The target was a type II toxin-antitoxin system toxin of the RelE/ParE family from Capnocytophaga canimorsus. The site spanned a helical face and the strands beside it, and the starting design was an 89-residue minibinder. All structures and outcomes here came from model predictions, not experiments.

Target sequence: MSRLVVWTRIAENELYNSLDYWMKHNKSSVYSNKVFSSVQANLKLLIKNPYLGSPFRYAGVRRFTIMKRFSLYYYFDDDYLYIVHFWDNSRDLENF

Starting binder sequence: MLRLYKLKLKSGVEFRAIEYVDDDGNKLAMLIPSSELTLDDVKEIVEYAKKEDLSITSPNAKVPDKGEGVLMIVKENGEYKVIFKPLNQ

Predicted complex (target, then binder):
Amino acid sequence: MSRLVVWTRIAENELYNSLDYWMKHNKSSVYSNKVFSSVQANLKLLIKNPYLGSPFRYAGVRRFTIMKRFSLYYYFDDDYLYIVHFWDNSRDLENF
Amino acid sequence: MLRLYKLKLKSGVEFRAIEYVDDDGNKLAMLIPSSELTLDDVKEIVEYAKKEDLSITSPNAKVPDKGEGVLMIVKENGEYKVIFKPLNQ
């Protein structure tokens, strides 16, 4: 049975704000569309094999890096993949 | 293709929307609600989905008496179905 993806409110906002930032920064949706498409494609992999990400700090939390720039932090059970953070490493943000 | 916008319901609840098109040309939206949804809010979102020909996911919606879960509004055989999967069963 395939897992369903859940985004925490924090992770949802992080995703939206990142897509919005790059769209405004570039004055174009092209990059943000590429980022979102890559997120969706990699989530399809992670729901089938959540062990593809690397263990991160605390038990059960894993990290998966997308486009060598963004990181998904997540944990999972048999029914769900829970996205708890979406991080844009290239912006070096301290506002998290 | 990718569109970011805000949608305000009659109740005052806002969504931030990530609207996109998949590889098959289907229109989809991820809706991020500002607060807990009433059943009337869910009905309003369904009407929005029909009007805009969207499949919708709100992957952490809060609904009274149902709690937190994944809300999905999907088109199946010409009809729109509402699916809510609670996080804790």
């Amino acid at each position: 049975m395939s897992r369903l993806v859940v985004w925490t409110r924090i992770a949802e906002n992080e995703l939206y704000n990142s897509l919005d930032y790059w769209m405004k920064h570039n004055k174009s949706s092209v990059y943000s569309n590429k980022v979102f498409s890559s997120v969706q494609a990699n989530l399809k992999l992670l729901i089938k094999n959540p062990y593809l990400g690397s263990p991160f700090r605390y038990a059960g939390v894993r990290r998966f890096t997308i486009m060598k720039r963004f990181s998904l932090y997540y944990y999972f059970d048999d029914d769900y993949l829970y996205i708890v953070h979406f991080w844009d490493n290239s912006r070096d943000l301290e506002n998290f | 293709m990718l569109r970011l916008y805000k949608l305000k319901l009659k109740s005052g609840v806002e969504f931030r929307a990530i609207e996109y098109v998949d590889d098959d040309g289907n229109k989809l939206a991820m809706l991020i609600p500002s607060s807990e949804l009433t059943l009337d809010d869910v009905k309003e979102i369904v009407e929005y989905a029909k009007k805009e020909d969207l499949s919708i996911t709100s992957p952490n919606a809060k609904v009274p008496d149902k709690g937190e879960g994944v809300l999905m509004i999907v088109k199946e055989n010409g009809e729109y179905k509402v699916i809510f999967k609670p996080l804790n069963q």

The target's helices presented nonpolar surface at Leu15, Tyr16, Leu19, Met23 and Phe36, bordered by polar residues including Arg9, Glu12, Asn13, Asn33, Ser37 and Gln40. Its strands contributed Leu4, Val6, Trp7 and Tyr80. Every substitution below was made in the binder and compared with the working design, the best up to that point.

## Round 1

With Tyr5His and Met30Leu, the modelled interface deteriorated. Binder position 5 only grazed target Tyr16, before and after. Binder Met30 had rested against target Trp7, Glu12 and Leu15, whereas leucine just brushed Glu12. The shorter, branched side chain probably lacked methionine's reach, though neither substitution was tested alone.

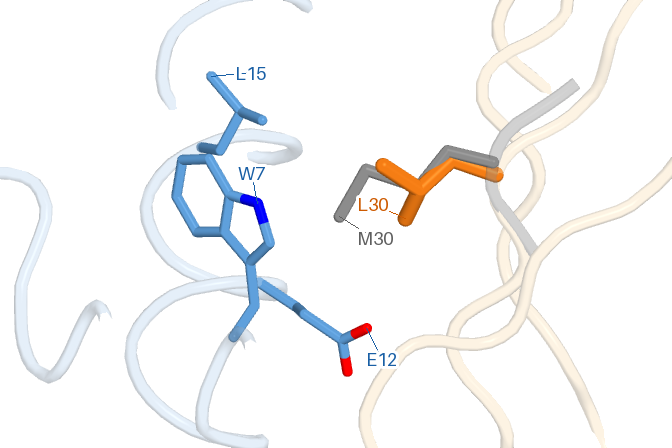
Met30Leu, with the old side chain in gray, the new one in orange and target Trp7, Glu12 and Leu15 in blue. Each close-up shows one of several predicted models, with close polar atoms joined by dashes; some don't hold up in repeat predictions, and the text doesn't count them.

## Round 2

Leu2Lys with Arg16Gln was expected to give a much weaker binder. The variant could not be placed reliably on the target. Binder Leu2 had nestled among target Met23, Ser32, Asn33 and Phe36, while binder Arg16 had lain along target Tyr16 and hydrogen-bonded to Asn13 and Asn17. Either the new charge or the shorter reach could have been responsible.

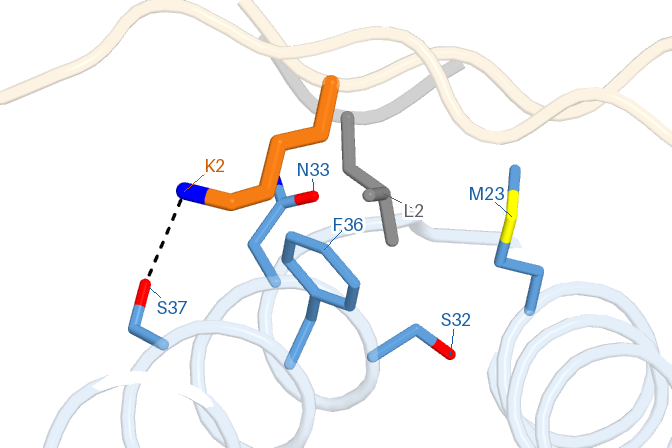
Leu2Lys beside target Met23, Ser32, Asn33 and Phe36.

## Round 3

The modelled interface improved with Asp23Pro and Asp40Glu, and this variant became the working design. Neither position, in a binder loop and helix respectively, touched the target consistently before or after. Elsewhere, binder Pro59 lost contact with target Glu12. Proline may have stiffened its loop, but the contacts did not explain the gain.

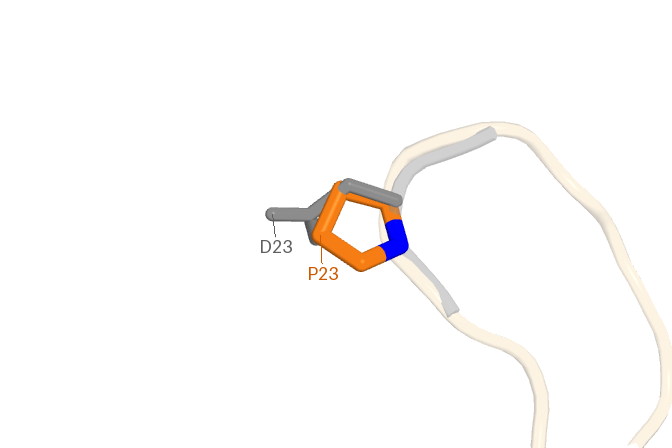
Asp23Pro, with no target residue near enough to draw.

## Round 4

Leu2Trp and Lys85Trp made the modelled interface deteriorate sharply. No dependable binding arrangement emerged. Tryptophan may have been too bulky for binder Leu2's place by target Met23 and Phe36, or too rigid to replace binder Lys85 against target Leu4.

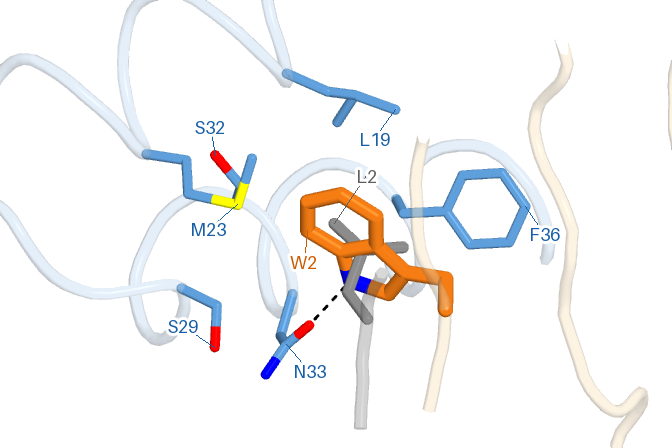
Leu2Trp among target Leu19, Met23, Asn33 and Phe36.

## Round 5

Leu2Lys alone was expected to be a far weaker binder. Its placement was again uncertain, so this substitution was enough for a loss like that of round 2. The likely cost was putting a charged amine against target Met23 and Phe36, which offered nothing to replace its surrounding water.

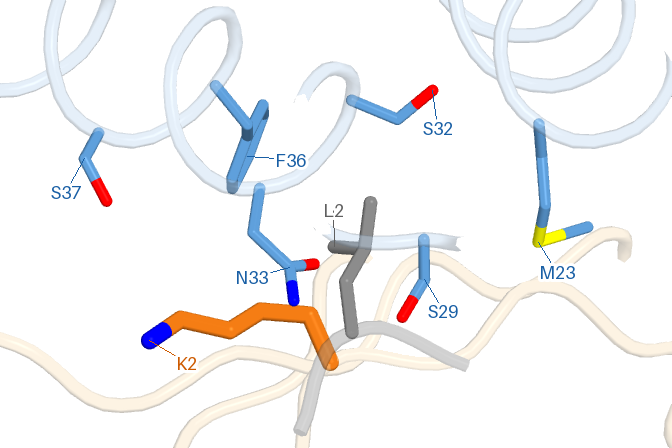
Leu2Lys with target Met23, Ser29, Ser32, Asn33 and Phe36.

## Round 6

Under Leu2Arg, the modelled interface deteriorated severely. The binder again had no well-defined position. Arginine can stack on aromatic rings, but proximity to target Phe36 apparently did not compensate for its charge and length. Leucine's compact, nonpolar shape seemed the better match.

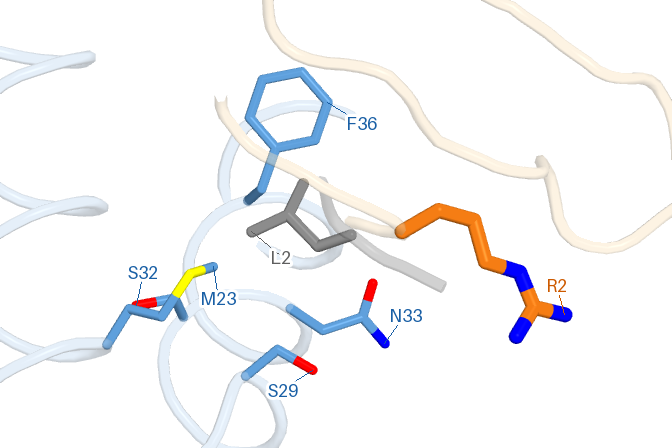
Leu2Arg laid onto the earlier design's pose, near target Met23, Asn33 and Phe36.

## Round 7

The variant with Ala17Trp and Asn88Ile was expected to be a weaker binder. Binder position 17 remained at the fringe of target Tyr16. Isoleucine gave up binder Asn88's faint contacts with target Asp77, Tyr80 and Tyr82, and binder Met72 left target Leu4. This suggested loosening along the target's strands, without showing which substitution caused it.

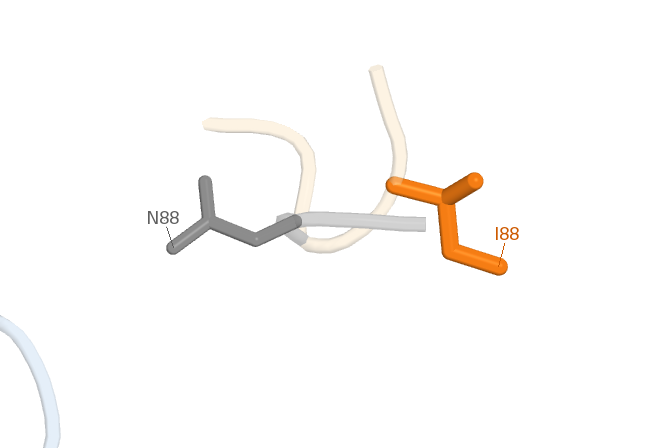
Asn88Ile, with the old binder laid onto the new pose and no target residue near enough to draw.

## Round 8

Ala17Met left the modelled interface essentially unchanged, and the working design stayed as it was. Like alanine and tryptophan, methionine only skimmed target Tyr16. A larger side chain here seemed to find little additional target surface.

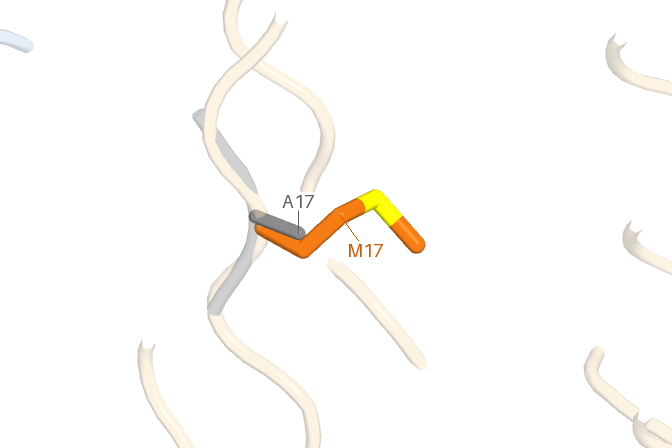
Ala17Met, with no target residue close enough to show.

## Round 9

Tyr20Asn was expected to be a stronger binder and was carried forward. Binder Tyr20 had leaned on target Phe36 and hydrogen-bonded to Gln40. Asparagine preserved both interactions and added a hydrogen bond to target Ser37, while binder Met30 gained contact with target Phe36. A small amide, able to donate and accept hydrogen bonds, apparently suited this polar rim and may have allowed closer packing.

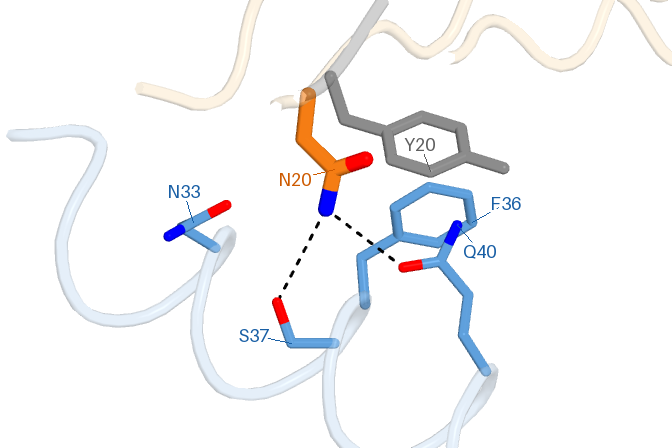
Tyr20Asn facing target Asn33, Phe36, Ser37 and Gln40.

## Round 10

After Asn20Gln and Pro59Trp, the modelled interface deteriorated greatly. Glutamine kept contact with target Phe36 and Ser37 but hydrogen-bonded to Asn33 instead of Gln40. Binder Pro59 had touched target Trp7 and shared a backbone hydrogen bond with it, and tryptophan did neither.

Binder Asn60 traded its hydrogen bond to target Arg9 for one to Glu12. Binder Met30 and Ile32 also lost target Phe36 and Arg9, respectively. Disruption of the loop at Trp7 was a plausible cause, though not an isolated one.

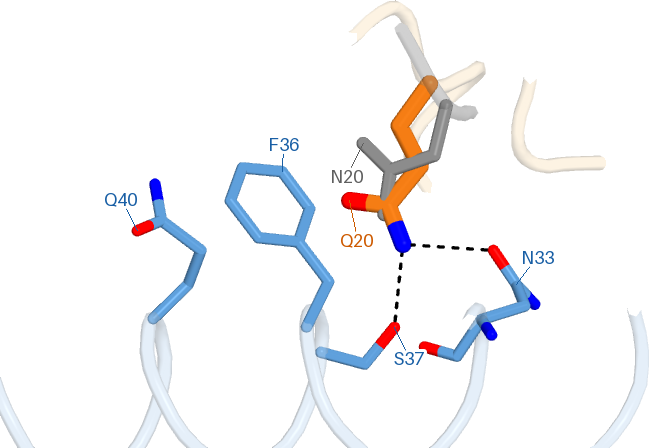
Asn20Gln near target Asn33, Phe36, Ser37 and Gln40.

## Round 11

A much weaker binder was expected from Arg16Leu and Pro33Asp. The prediction gave no trustworthy complex. Leucine could not reproduce binder Arg16's hydrogen bond to target Asn13. Binder Pro33 had touched target Arg9 and hydrogen-bonded to it through the backbone, and offering Arg9 an opposite charge did not rescue the pair.

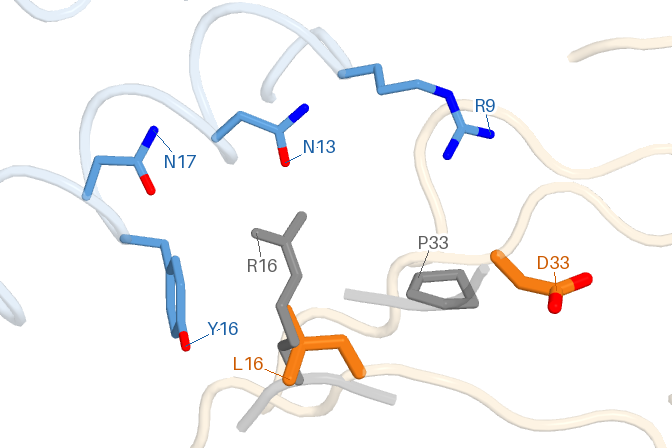
Arg16Leu and Pro33Asp with target Arg9, Asn13, Tyr16 and Asn17.

## Round 12

Ser55Asp caused the modelled interface to deteriorate markedly. Neither residue had lasting contact with the target, yet binder Asn20 lost its hydrogen bond to target Gln40, binder Ile32 left target Arg9, and binder Pro59 lost its backbone bond to target Trp7. Aspartate is generally poor in strands and may have distorted the sheet supporting these residues.

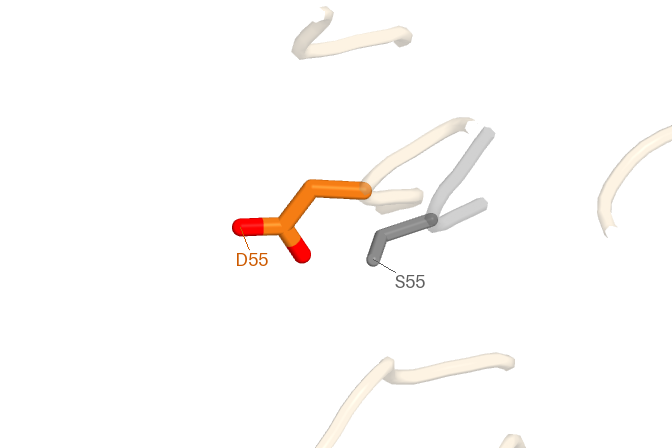
Ser55Asp, with no target residue within drawing range.

## Round 13

Together, Leu2His and Ile18Asp were expected to make a far weaker binder. How it would sit on the target was unresolved. Binder Ile18 had covered target Leu15, Tyr16, Leu19 and Phe36, close to binder Leu2's patch. Burying a carboxylate there would probably be costly, and histidine added polarity at an already sensitive position.

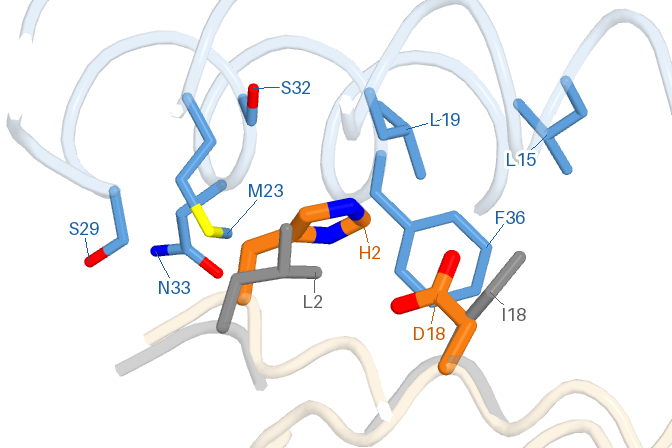
Leu2His and Ile18Asp laid onto the earlier design's pose, by target Leu15, Leu19, Met23 and Phe36.

## Round 14

The modelled interface deteriorated substantially with Pro86Leu and Leu87Phe. Binder position 86 kept its backbone hydrogen bond to target Tyr80, and position 87 still lay against target Val6 and Tyr80. Binder Arg16 regained a hydrogen bond to target Asn17, while binder Asn20 lost its bond to target Gln40. These modest shifts did not account for so large a decline.

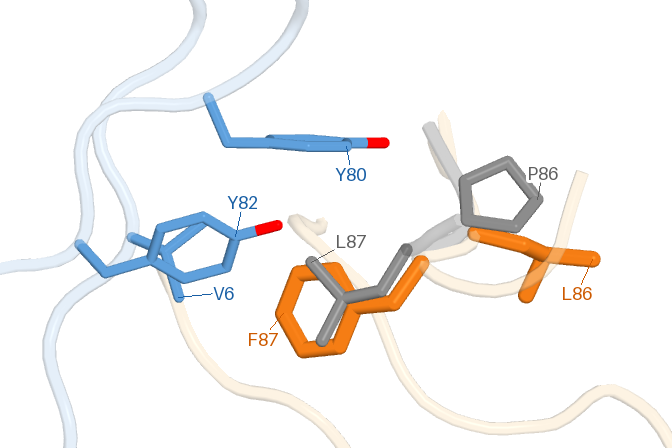
Pro86Leu and Leu87Phe against target Val6, Tyr80 and Tyr82.

## Round 15

Met30Phe with Ile32Val was expected to be a much weaker binder. No reliable placement was found. Binder Met30 had fitted among target Trp7, Glu12, Leu15 and Phe36, and binder Ile32 against target Arg9, Glu12 and Tyr16. A rigid ring may have crowded the first spot, or valine underfilled the second.

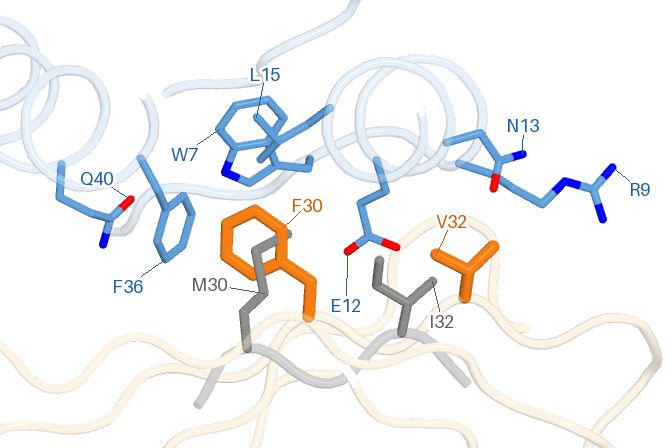
Met30Phe and Ile32Val among target Trp7, Arg9, Glu12, Leu15 and Phe36.

## Round 16

With Val70Ala and Pro86Glu, the modelled interface deteriorated heavily. Binder position 70 moved from target Leu4 to Val6, and position 86 lost its backbone bond to target Tyr80. Binder Asp22 and Asp24 gained salt bridges to target Lys44, and binder Leu2 a backbone bond to target Asn33.

However, binder Leu2, Asn20 and Met30 lost their links to target Met23, Gln40 and Phe36, respectively. The binder appeared to have shifted, and the new polar contacts did not make up for the losses.

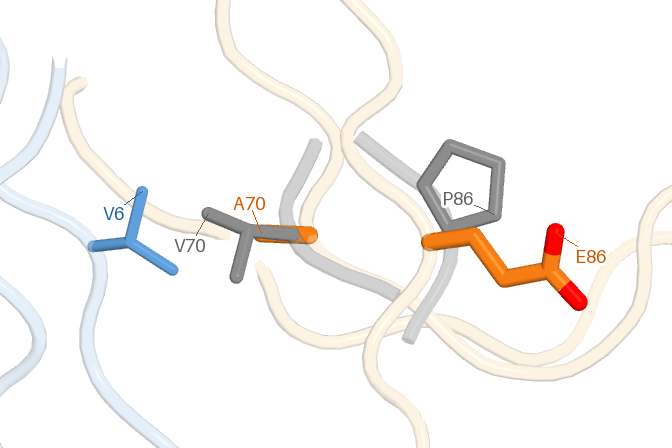
Val70Ala and Pro86Glu near target Val6, with the old binder laid onto the new pose.

## Round 17

Pro64Lys and Lys85Arg gave what was expected to be a stronger binder, which became the working design. Binder position 64 stayed clear of the target. Binder Lys85 had rested on target Leu4. Arginine kept that contact, formed a salt bridge with target Asp79, and both lay against and hydrogen-bonded to Tyr80. Binder Asn60 also regained packing with target Trp7.

The broad guanidinium group seemed well suited to an adjacent acid and aromatic ring, although Lys85Arg was not tested alone.

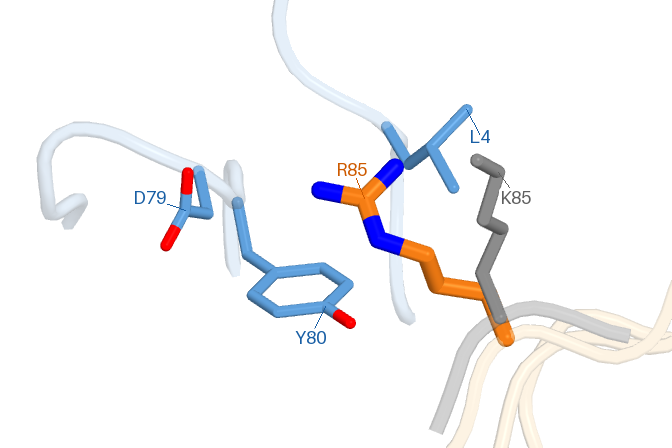
Lys85Arg beside target Leu4, Asp79 and Tyr80.

## Round 18

Arg16Glu and Ile18Ala made the modelled interface deteriorate drastically. The binder's position became uncertain. Glutamate reversed the charge where binder Arg16 had met target Asn13 and Tyr16. Alanine removed most of the side chain covering target Leu15, Tyr16, Leu19 and Phe36, probably leaving a gap.

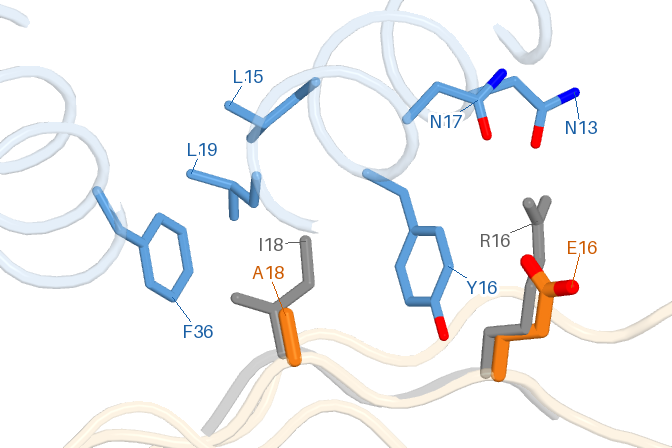
Arg16Glu and Ile18Ala facing target Asn13, Leu15, Tyr16, Leu19 and Phe36.

## Final design

The best design came from round 17 and carried Tyr20Asn, Asp23Pro, Asp40Glu, Pro64Lys and Lys85Arg. It was expected to be a much stronger binder than the starting design, and its interface was predicted with confidence.

Final binder sequence: MLRLYKLKLKSGVEFRAIENVDPDGNKLAMLIPSSELTLEDVKEIVEYAKKEDLSITSPNAKVKDKGEGVLMIVKENGEYKVIFRPLNQ

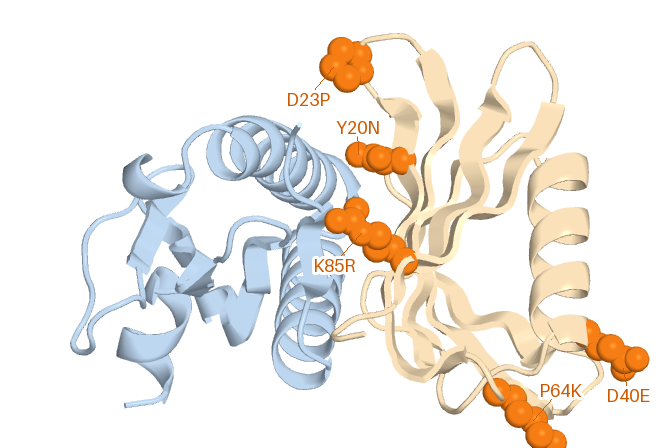
The whole final complex, with the target pale blue, the binder pale orange and side chains differing from the start as orange spheres.

## What the predictions favored

The predictions favored aliphatic side chains over the target's helical face: binder Leu2 at target Met23 and Phe36, Ile18 at target Leu15, Tyr16 and Leu19, flexible Met30 at target Trp7 and Phe36, and Ile32 at target Glu12 and Tyr16. Binder Leu4, never varied, also covered this face.

At the rim, they favored a short amide at binder position 20 for target Asn33, Ser37 and Gln40, and arginine at 85 for target Asp79 and Tyr80. The best design also retained binder Arg16 at target Asn13 and Tyr16, Pro59 and Asn60 at target Trp7, and Pro86 and Leu87 at target Tyr80.

The clearest changes to avoid were a positive charge at binder position 2 and aspartate at 55. Shrinking or charging Ile18, resizing Met30 or Ile32, and replacing Arg16, Pro59 or Pro86 were also disfavored, though only in paired substitutions that left each one's share uncertain.